Residue Choices in an Antibody Interface with CheX

Target, chemotaxis protein CheX from Rhodovulum imhoffii: MAPRRSPSAPDALYCFLNAARGRPVIIDVGRVEVVDAPRMQILLCAEREWRSAGVKFRLSNCTEIFRRGASMLGVDMEIFEQEPGA
Starting antibody Fv, heavy chain (HC) and light chain (LC) variable domains: VH: EVQLVESGGGLVQPGGSLRLSCAASGYTFSSLDIHWVRQAPGKGLEWVGMIDPKDGGTRFNPNFKDRFTISADTSKNTAYLQMNSLRAEDTAVYYCATMYENSDDSDYWGQGTLVTVSS VL: DIQMTQSPSSLSASVGDRVTITCKSSQSISDPIGLIGGLAWYQQKPGKAPKLLIYWLDELASGVPSRFSGSGSGTDFTLTISSLQPEDFATYYCQQDYQDILTFGQGTKVEIK

Co-folded model of the target and the binder:
Amino acid sequence: MAPRRSPSAPDALYCFLNAARGRPVIIDVGRVEVVDAPRMQILLCAEREWRSAGVKFRLSNCTEIFRRGASMLGVDMEIFEQEPGA
Amino acid sequence: EVQLVESGGGLVQPGGSLRLSCAASGYTFSSLDIHWVRQAPGKGLEWVGMIDPKDGGTRFNPNFKDRFTISADTSKNTAYLQMNSLRAEDTAVYYCATMYENSDDSDYWGQGTLVTVSS
Amino acid sequence: DIQMTQSPSSLSASVGDRVTITCKSSQSISDPIGLIGGLAWYQQKPGKAPKLLIYWLDELASGVPSRFSGSGSGTDFTLTISSLQPEDFATYYCQQDYQDILTFGQGTKVEIK
């Protein structure tokens, strides 16, 4: 994921996930410098969709910046650690 | 238990044709894609192509799409590899396999069938 | 097409050694955003069909010992055997399917000293 959200639409994260529907994905968040609500909402919606479909979804390279940003948005990082099909 | 059995290999002259069969059992045939993978003697693995038995959709390694076709007969739980215009470099063991898919942590391979293209 | 180049082509090691095999793709098979489908590793012993070891970059296939592990991103991917066992001498292949065309690496032969 890019360090900061681009205001141009559609978002690159959304386009990536849309192309990957039905397939296991790993989203690299290691370069994220600003954890914004729109991209976090895309990640949360994708996690729900992949999990309900029984398809693996995971974040990689979660930094303290990313974890703190998620916490400030009220997001529990354990959401991204759930097993598919639960 | 999932089982795949290849057959139809043998000796064929250059320019000839051969049809390989992959008989599947132990699972719902339409639930998994069938892949064809070949291995020339002393060489590595090369993906030939695959079929989704549910709708007959195929994907091919571009090197083979003009000479090889893949089909399936769901009433016989069997996939086929039709090879035409065979060349010496097509000499290989041909495997069929259910390879890794989205939520499946296992693969199944047949024993392989040898195709020899020689004058 | 994406070519996969494995390194080394062969190696000799002793029982108990840590073994590392690399697989390099001719172009990135992960987007800056992430990886779709993942990368797989296969083991093949002489006269046998290949067997899945690792799928989705780093997940162990059913029945595969925990001494095997996978990692990597972009163009560079690694299979590691933490403590080589006598049954691990075989040829290892990486495999990608990023753009719906599957390609294998050329193989790495692991021999026991």
């Amino acid at each position: 994921m890019a360090p900061r959200r681009s205001p141009s639409a559609p978002d690159a994260l959304y386009c990536f996930l849309n192309a990957a529907r039905g397939r296991p994905v790993i989203i690299d968040v290691g370069r994220v410098e600003v954890v914004d609500a729109p991209r976090m909402q895309i990640l949360l919606c994708a996690e729900r969709e992949w999990r309900s479909a029984g398809v693996k979804f995971r974040l990689s390279n979660c930094t303290e910046i990313f974890r703190r940003g998620a916490s400030m948005l009220g997001v529990d990082m354990e959401i991204f650690e759930q097993e598919p099909g639960a | 238990e999932v089982q795949l059995v290849e057959s139809g290999g043998g000796l064929v002259q250059p320019g000839g044709s051969l049809r390989l069969s992959c008989a599947a059992s132990g699972y719902t045939f339409s639930s998994l894609d069938i892949h064809w993978v070949r291995q020339a003697p002393g060489k590595g693995l090369e993906w030939v192509g695959m079929i989704d038995p549910k709708d007959g959709g195929t994907r091919f390694n571009p090197n083979f799409k003009d000479r090889f076709t893949i089909s399936a007969d769901t009433s016989k739980n069997t996939a086929y590899l039709q090879m035409n215009s065979l060349r010496a470099e097509d000499t290989a063991v041909y495997y069929c396999a259910t390879m890794y898919e989205n939520s499946d942590d296992s693969d199944y391979w047949g024993q392989g069938t040898l195709v020899t293209v020689s004058s | 097409d994406i070519q996969m180049t494995q390194s080394p082509s062969s190696l000799s090691a002793s029982v108990g050694d840590r073994v590392t095999i690399t697989c390099k793709s001719s172009q990135s098979i992960s987007d800056p955003i992430g990886l779709i489908g993942g990368l797989a590793w296969y083991q093949q012993k002489p006269g046998k069909a290949p067997k899945l070891l690792i799928y989705w970059l780093d997940e162990l296939a059913s029945g595969v010992p925990s001494r095997f592990s996978g990692s990597g991103s972009g163009t560079d991917f690694t299979l590691t055997i933490s403590s080589l066992q006598p049954e691990d001498f075989a040829t290892y292949y990486c495999q990608q399917d990023y753009q719906d065309i599957l390609t294998f690496g050329q193989g790495t032969k692991v021999e026991i000293k």

The structures and the binding outcomes here were all computed, and no experiment stands behind them. Residues are counted sequentially along each chain. Binder residues carry the label HC or LC; residues without a label belong to CheX.

The starting design sat mostly on its light chain. CDR-L1 ran beside the target strand Val25 to Asp28, with backbone hydrogen bonds from LC Ile33, Leu35 and Gly37, while LC Ile33 and Ile36 packed against helix residue Phe16. In CDR-L2, LC Trp56 covered Pro24 to Ile26 and Lys56 to Arg58, and LC Asp58 and Glu59 formed salt bridges with the basic residues there. LC Asp97 in CDR-L3 paired with Arg23. From the heavy chain, HC Asn102 reached Gly22, Pro24 and Val55. This design was the first reference.

The first variant carried HC Met99→Leu, in CDR-H3. It was predicted to leave binding about unchanged, so the reference stayed. Neither the methionine nor the leucine had a steady contact with CheX, which probably explains why exchanging one nonpolar side chain for another mattered so little.

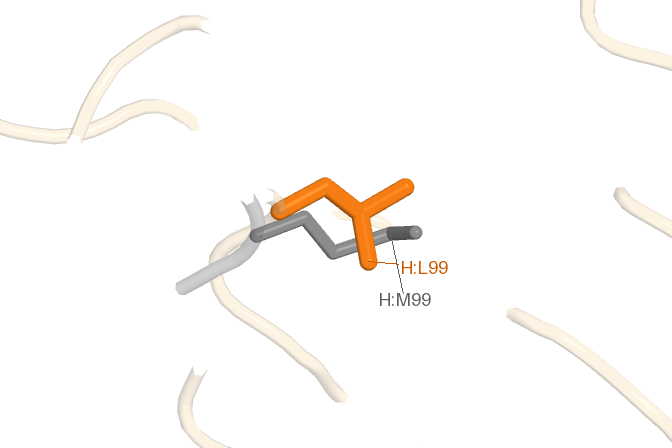
HC Met99→Leu, with the old side chain in gray and the new one in orange; no target residue lies close enough to be drawn. Dashes in these pictures mark polar contacts in a single prediction; only those that persist from model to model count as bonds in the text.

The next variant carried LC Ile36→Phe, in CDR-L1. It was disfavored by the calculation, and the reference was kept. In the reference, LC Ile36 packed on Phe16, Ala20 and Arg23. The model of the variant was too uncertain to show what the phenylalanine touched, so the contacts cannot explain the result.

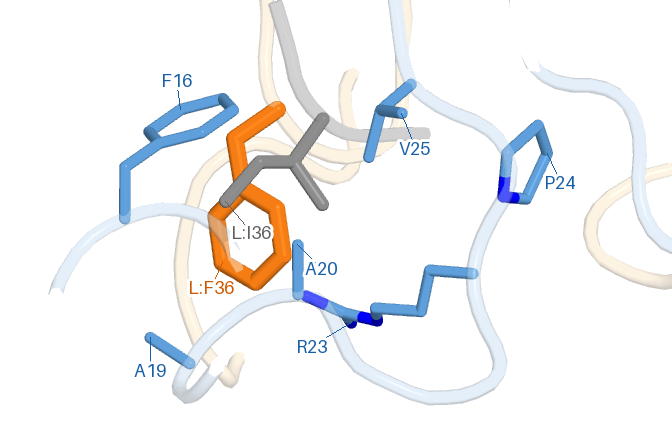
LC Ile36→Phe beside Phe16, Ala19, Ala20, Arg23, Pro24 and Val25 of the target.

LC Ile36→Leu was tried at the same position. This substitution, too, was predicted to diminish binding, and the reference did not change. Again the pose could not be trusted in detail. Leucine is as nonpolar as isoleucine and about the same size, so neither property accounts for the loss; the different branching of the side chain may matter.

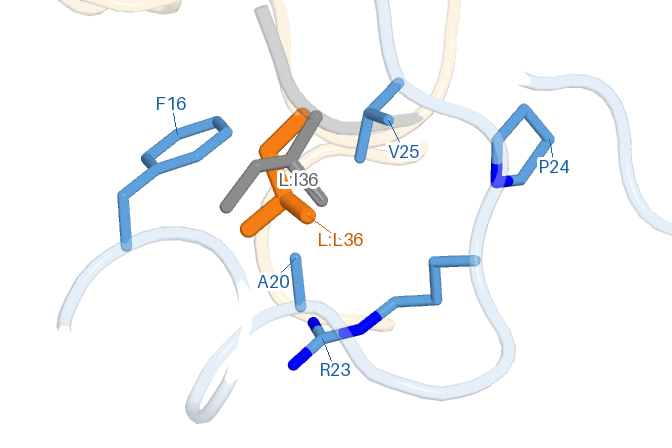
LC Ile36→Leu beside Phe16, Ala20, Arg23, Pro24 and Val25 of the target.

Attention then moved to CDR-L3, with LC Gln99→Pro. The variant was predicted to boost binding greatly and became the new reference. LC Gln99 had made no steady contact, whereas the backbone of LC Pro99 hydrogen-bonded to Arg23. The whole pose also shifted: HC Glu101 now packed on Arg23 and HC Ser103 on Pro24, while LC Asp31 lost Phe16 and LC Pro32 its backbone bond to Met1. Proline's rigidity may have favored the new arrangement, but the contacts alone do not prove it.

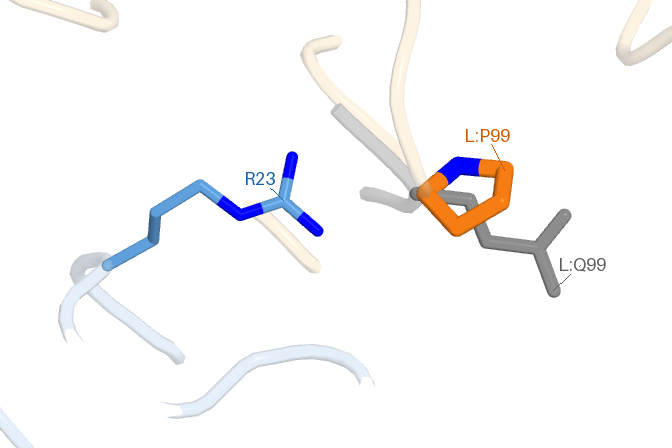
LC Gln99→Pro near Arg23 of the target, with the old binder laid onto the new pose.

With that proline in place, LC Gly34→Leu was introduced in CDR-L1. The calculation favored it, and it was carried forward. LC Gly34 had only grazed Ile26 and Ile27; LC Leu34 formed a backbone-to-backbone hydrogen bond with Asp28 and packed against it. Nearby, LC Asp31 gained a salt bridge with Arg39. HC Ser103 lost its contacts with Pro24 and Lys56, a cost that was apparently outweighed. A likely reason is that leucine supplied a side chain where glycine had none.

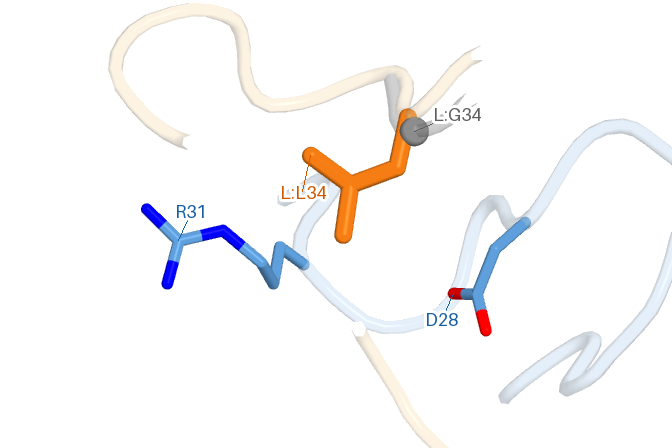
LC Gly34→Leu beside Asp28 and Arg31 of the target.

HC Asp104→Tyr placed an aromatic residue in CDR-H3. Predicted binding was essentially unaltered, and the reference stood. Neither side chain had a steady contact with CheX, so even this change of charge and size probably had little to act on.

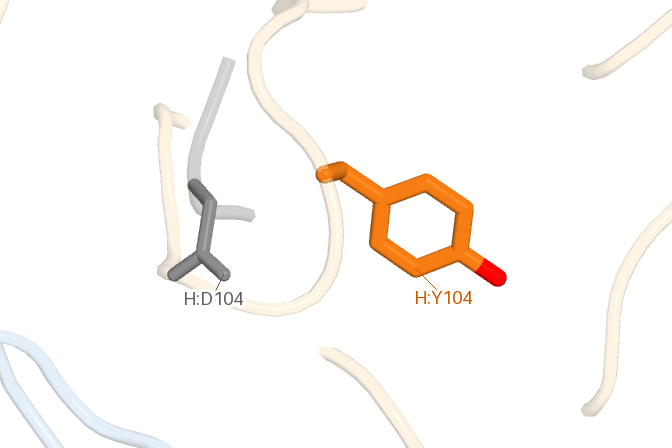
HC Asp104→Tyr, with the old binder laid onto the new pose; no target residue lies close enough to be drawn.

A paired variant combined LC Gly37→Ala + LC Gly38→Ala in CDR-L1. It was predicted to destabilize the complex severely and was dropped. In the reference, LC Gly37 hydrogen-bonded backbone to backbone with Ile26. LC Ala37 lost that bond and packed on Phe16 instead, while position 38 stayed at the margin of Pro24. Even a small added side chain may have disturbed the strand pairing, though the pair does not show which alanine was responsible.

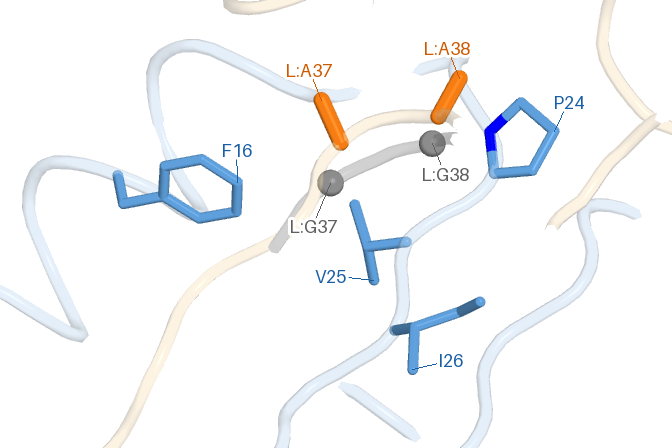
LC Gly37→Ala and LC Gly38→Ala beside Phe16, Pro24, Val25 and Ile26 of the target.

Another pair joined HC Glu101→Tyr + LC Ile29→Gln. The calculation was indifferent to it, and the reference remained. HC Glu101 had only skimmed Pro24, and HC Tyr101 made no steady contact. LC Ile29 had packed on Arg31 and bonded to it through its backbone; LC Gln29 kept only a faint touch. LC Pro99 also lost its backbone bond to Arg23. Why these losses carried no predicted penalty is not clear from the contacts.

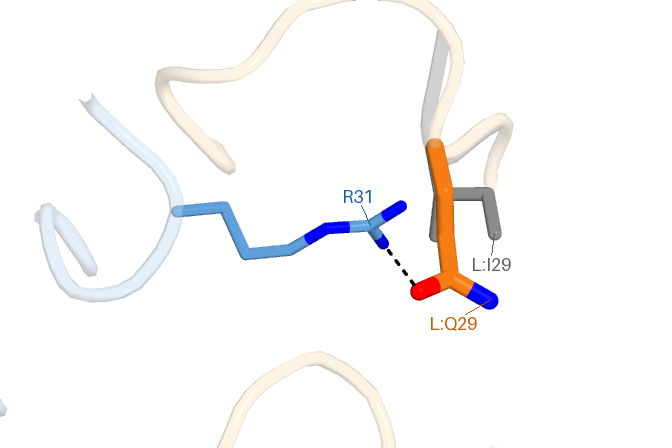
LC Ile29→Gln beside Arg31 of the target.

In CDR-L3, LC Tyr98→Gln + LC Leu102→Tyr were made together. This variant was predicted to boost binding and became the reference. LC Tyr98 had packed on Phe16, which LC Gln98 scarcely reached. LC Leu102 had made no steady contact, while the side chain of LC Tyr102 hydrogen-bonded to Arg23. That new polar contact may have helped offset the loss of the backbone bond from LC Pro99 to Arg23, but the two substitutions were never separated.

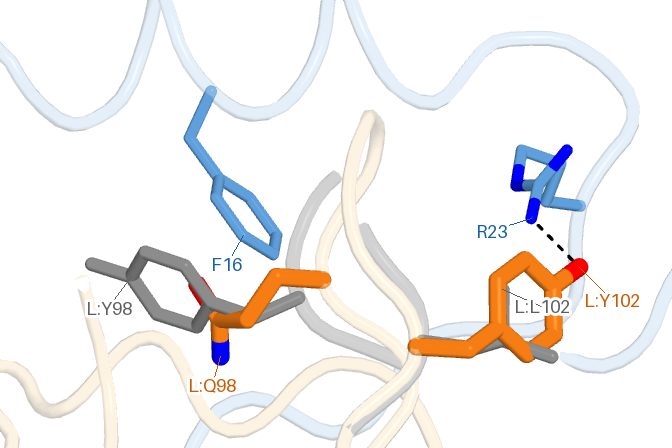
LC Tyr98→Gln and LC Leu102→Tyr beside Phe16 and Arg23 of the target.

Two acidic residues entered CDR-L1 with LC Ile29→Glu + LC Pro32→Asp. Predicted binding held level, and the reference was retained. LC Glu29 formed a salt bridge with Arg31, and LC Asp32 formed one with Arg39 as well as hydrogen bonds with Ser6 and Ser8. In exchange, LC Asp31 lost its own salt bridge with Arg39 and its backbone bond to Arg31. The new charge pairs may simply have replaced old ones.

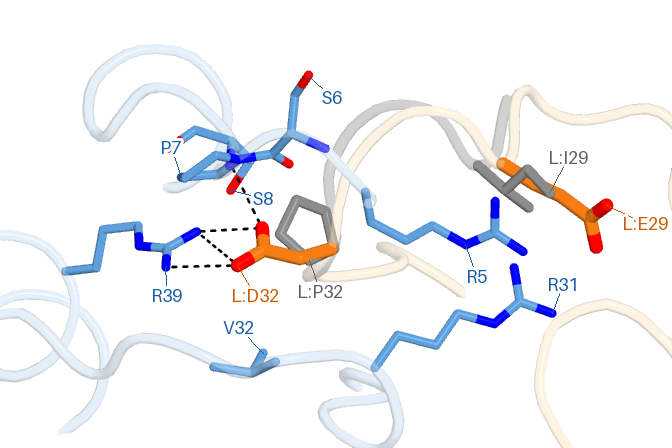
LC Pro32→Asp and LC Ile29→Glu beside Arg5, Ser6, Pro7, Ser8, Arg31, Val32 and Arg39 of the target.

LC Leu35→Tyr changed a residue in the middle of CDR-L1. It was strongly disfavored by the calculation, so the reference was kept. LC Leu35 had packed on Leu13 and Phe16. LC Tyr35 reached Phe16, Ala20, Val25 and Ile27, yet lost Leu13, and LC Leu34 no longer packed on Asp28. More contacts did not mean a better prediction; the larger, more polar tyrosine may have suited this nonpolar patch poorly.

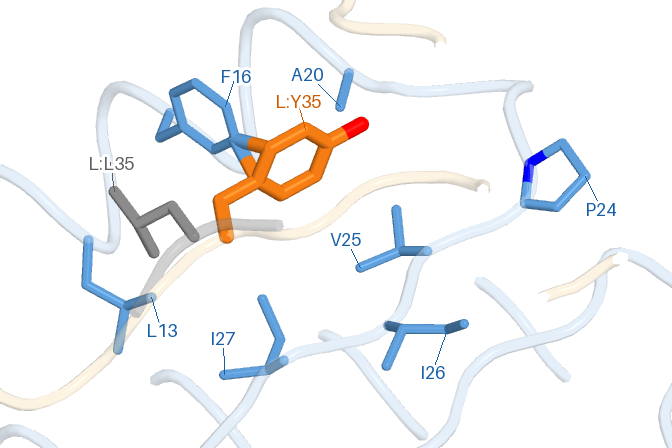
LC Leu35→Tyr beside Leu13, Phe16, Ala20, Pro24, Val25, Ile26 and Ile27 of the target.

LC Gly37→Tyr returned to the glycine next to the target strand. The complex was predicted to be badly destabilized, and the reference stayed. As with alanine, the backbone bond to Ile26 disappeared; LC Tyr37 packed on Ala20, while LC Leu34 and Ile36 lost their packing on Asp28. Position 37 seems to need the absence of a side chain.

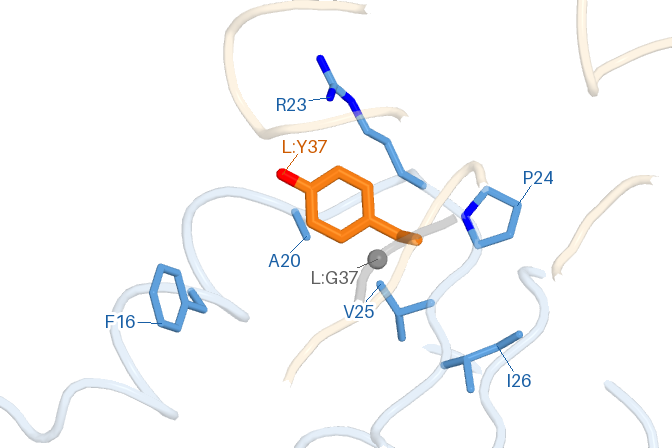
LC Gly37→Tyr beside Phe16, Ala20, Arg23, Pro24, Val25 and Ile26 of the target.

LC Pro32→Asp was then tested alone. It was predicted to diminish binding sharply, and the reference did not move. LC Asp32 kept the packing on Arg31 and Val32 and added a salt bridge with Arg39, but LC Asp31 lost its backbone bond to Arg31 and LC Leu34 its packing on Asp28. The gained charge pair evidently did not compensate, and the contacts do not fully explain so large a drop.

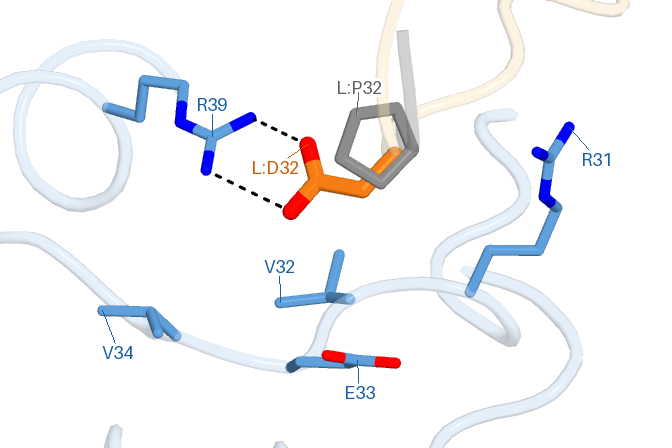
LC Pro32→Asp beside Arg31, Val32, Glu33, Val34 and Arg39 of the target.

LC Leu34→Glu + LC Ile36→Val altered two neighbors in CDR-L1. The calculation disfavored this variant heavily, leaving the reference in place. LC Glu34 kept the backbone bond to Asp28 and gained a salt bridge with Arg31, but set its negative charge close to that of Asp28. LC Val36 held on to Ile26 and lost its packing on Asp28. Charge repulsion is a plausible contributor, though the two effects cannot be separated.

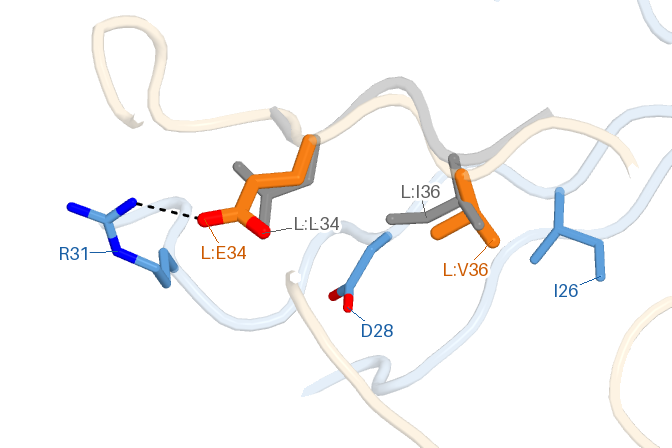
LC Leu34→Glu and LC Ile36→Val beside Ile26, Asp28 and Arg31 of the target.

LC Pro32→Asp + LC Leu35→Tyr brought together two substitutions already seen. The variant was predicted to weaken binding greatly, and the reference was unchanged. LC Asp32 again paired with Arg39, but LC Asp31 lost its salt bridge with that same arginine. LC Tyr35 packed on Phe16 and Val25 without Leu13. Tyrosine's polarity may again have been a poor match there.

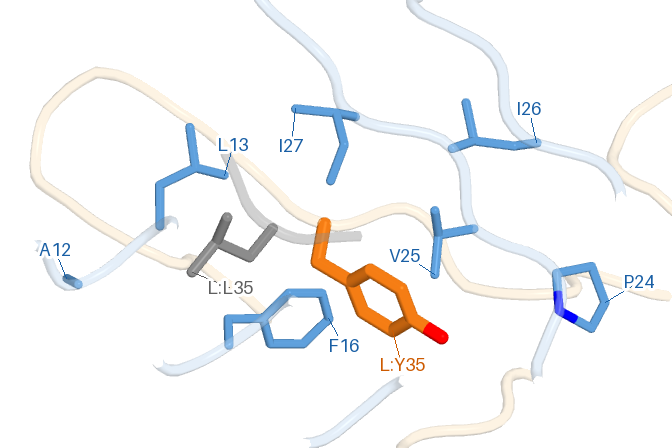
LC Leu35→Tyr beside Ala12, Leu13, Phe16, Pro24, Val25, Ile26 and Ile27 of the target.

The best design therefore carried LC Gln99→Pro, LC Gly34→Leu, LC Tyr98→Gln and LC Leu102→Tyr, and was predicted to bind far better than the starting design.

Best design: VH: EVQLVESGGGLVQPGGSLRLSCAASGYTFSSLDIHWVRQAPGKGLEWVGMIDPKDGGTRFNPNFKDRFTISADTSKNTAYLQMNSLRAEDTAVYYCATMYENSDDSDYWGQGTLVTVSS VL: DIQMTQSPSSLSASVGDRVTITCKSSQSISDPILLIGGLAWYQQKPGKAPKLLIYWLDELASGVPSRFSGSGSGTDFTLTISSLQPEDFATYYCQQDQPDIYTFGQGTKVEIK

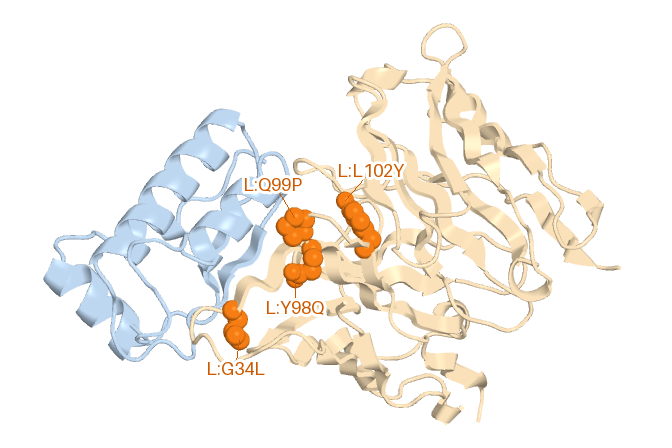
The whole final complex, with CheX in pale blue, the binder in pale orange, and the side chains that differ from the start as orange spheres.

What this target wants, as far as the predictions go, is a light chain that lies closely along the strand Val25 to Asp28. They favor leucine at LC 34, and glycine at LC 37, where both alanine (with a second substitution) and tyrosine cost the backbone bond to Ile26. They favor nonpolar leucine over tyrosine at LC 35, against Leu13 and Phe16, and isoleucine at LC 36, where phenylalanine and leucine each did worse and valine was tried only alongside another change. Proline at LC 99 brought a large predicted gain. Tyrosine at LC 102 offers a hydrogen bond to Arg23, but its benefit cannot be separated from that of glutamine at LC 98.

The target's arginines invite acidic partners, and LC Asp31, Asp58 and Asp97 held such salt bridges in the final model, with Arg39, Arg58 and Arg23. Yet adding more acid is not reliably favored: aspartate at LC 32 was costly alone and neutral only beside glutamate at LC 29, and glutamate at LC 34 came close to Asp28. LC 29 itself looked tolerant, though it was never changed alone. On the heavy chain, substitutions at HC 99 and 104, out of reach of CheX, made no predicted difference. The predictions thus favor keeping the nonpolar, closely paired CDR-L1 intact and looking for gains in CDR-L3, near Arg23.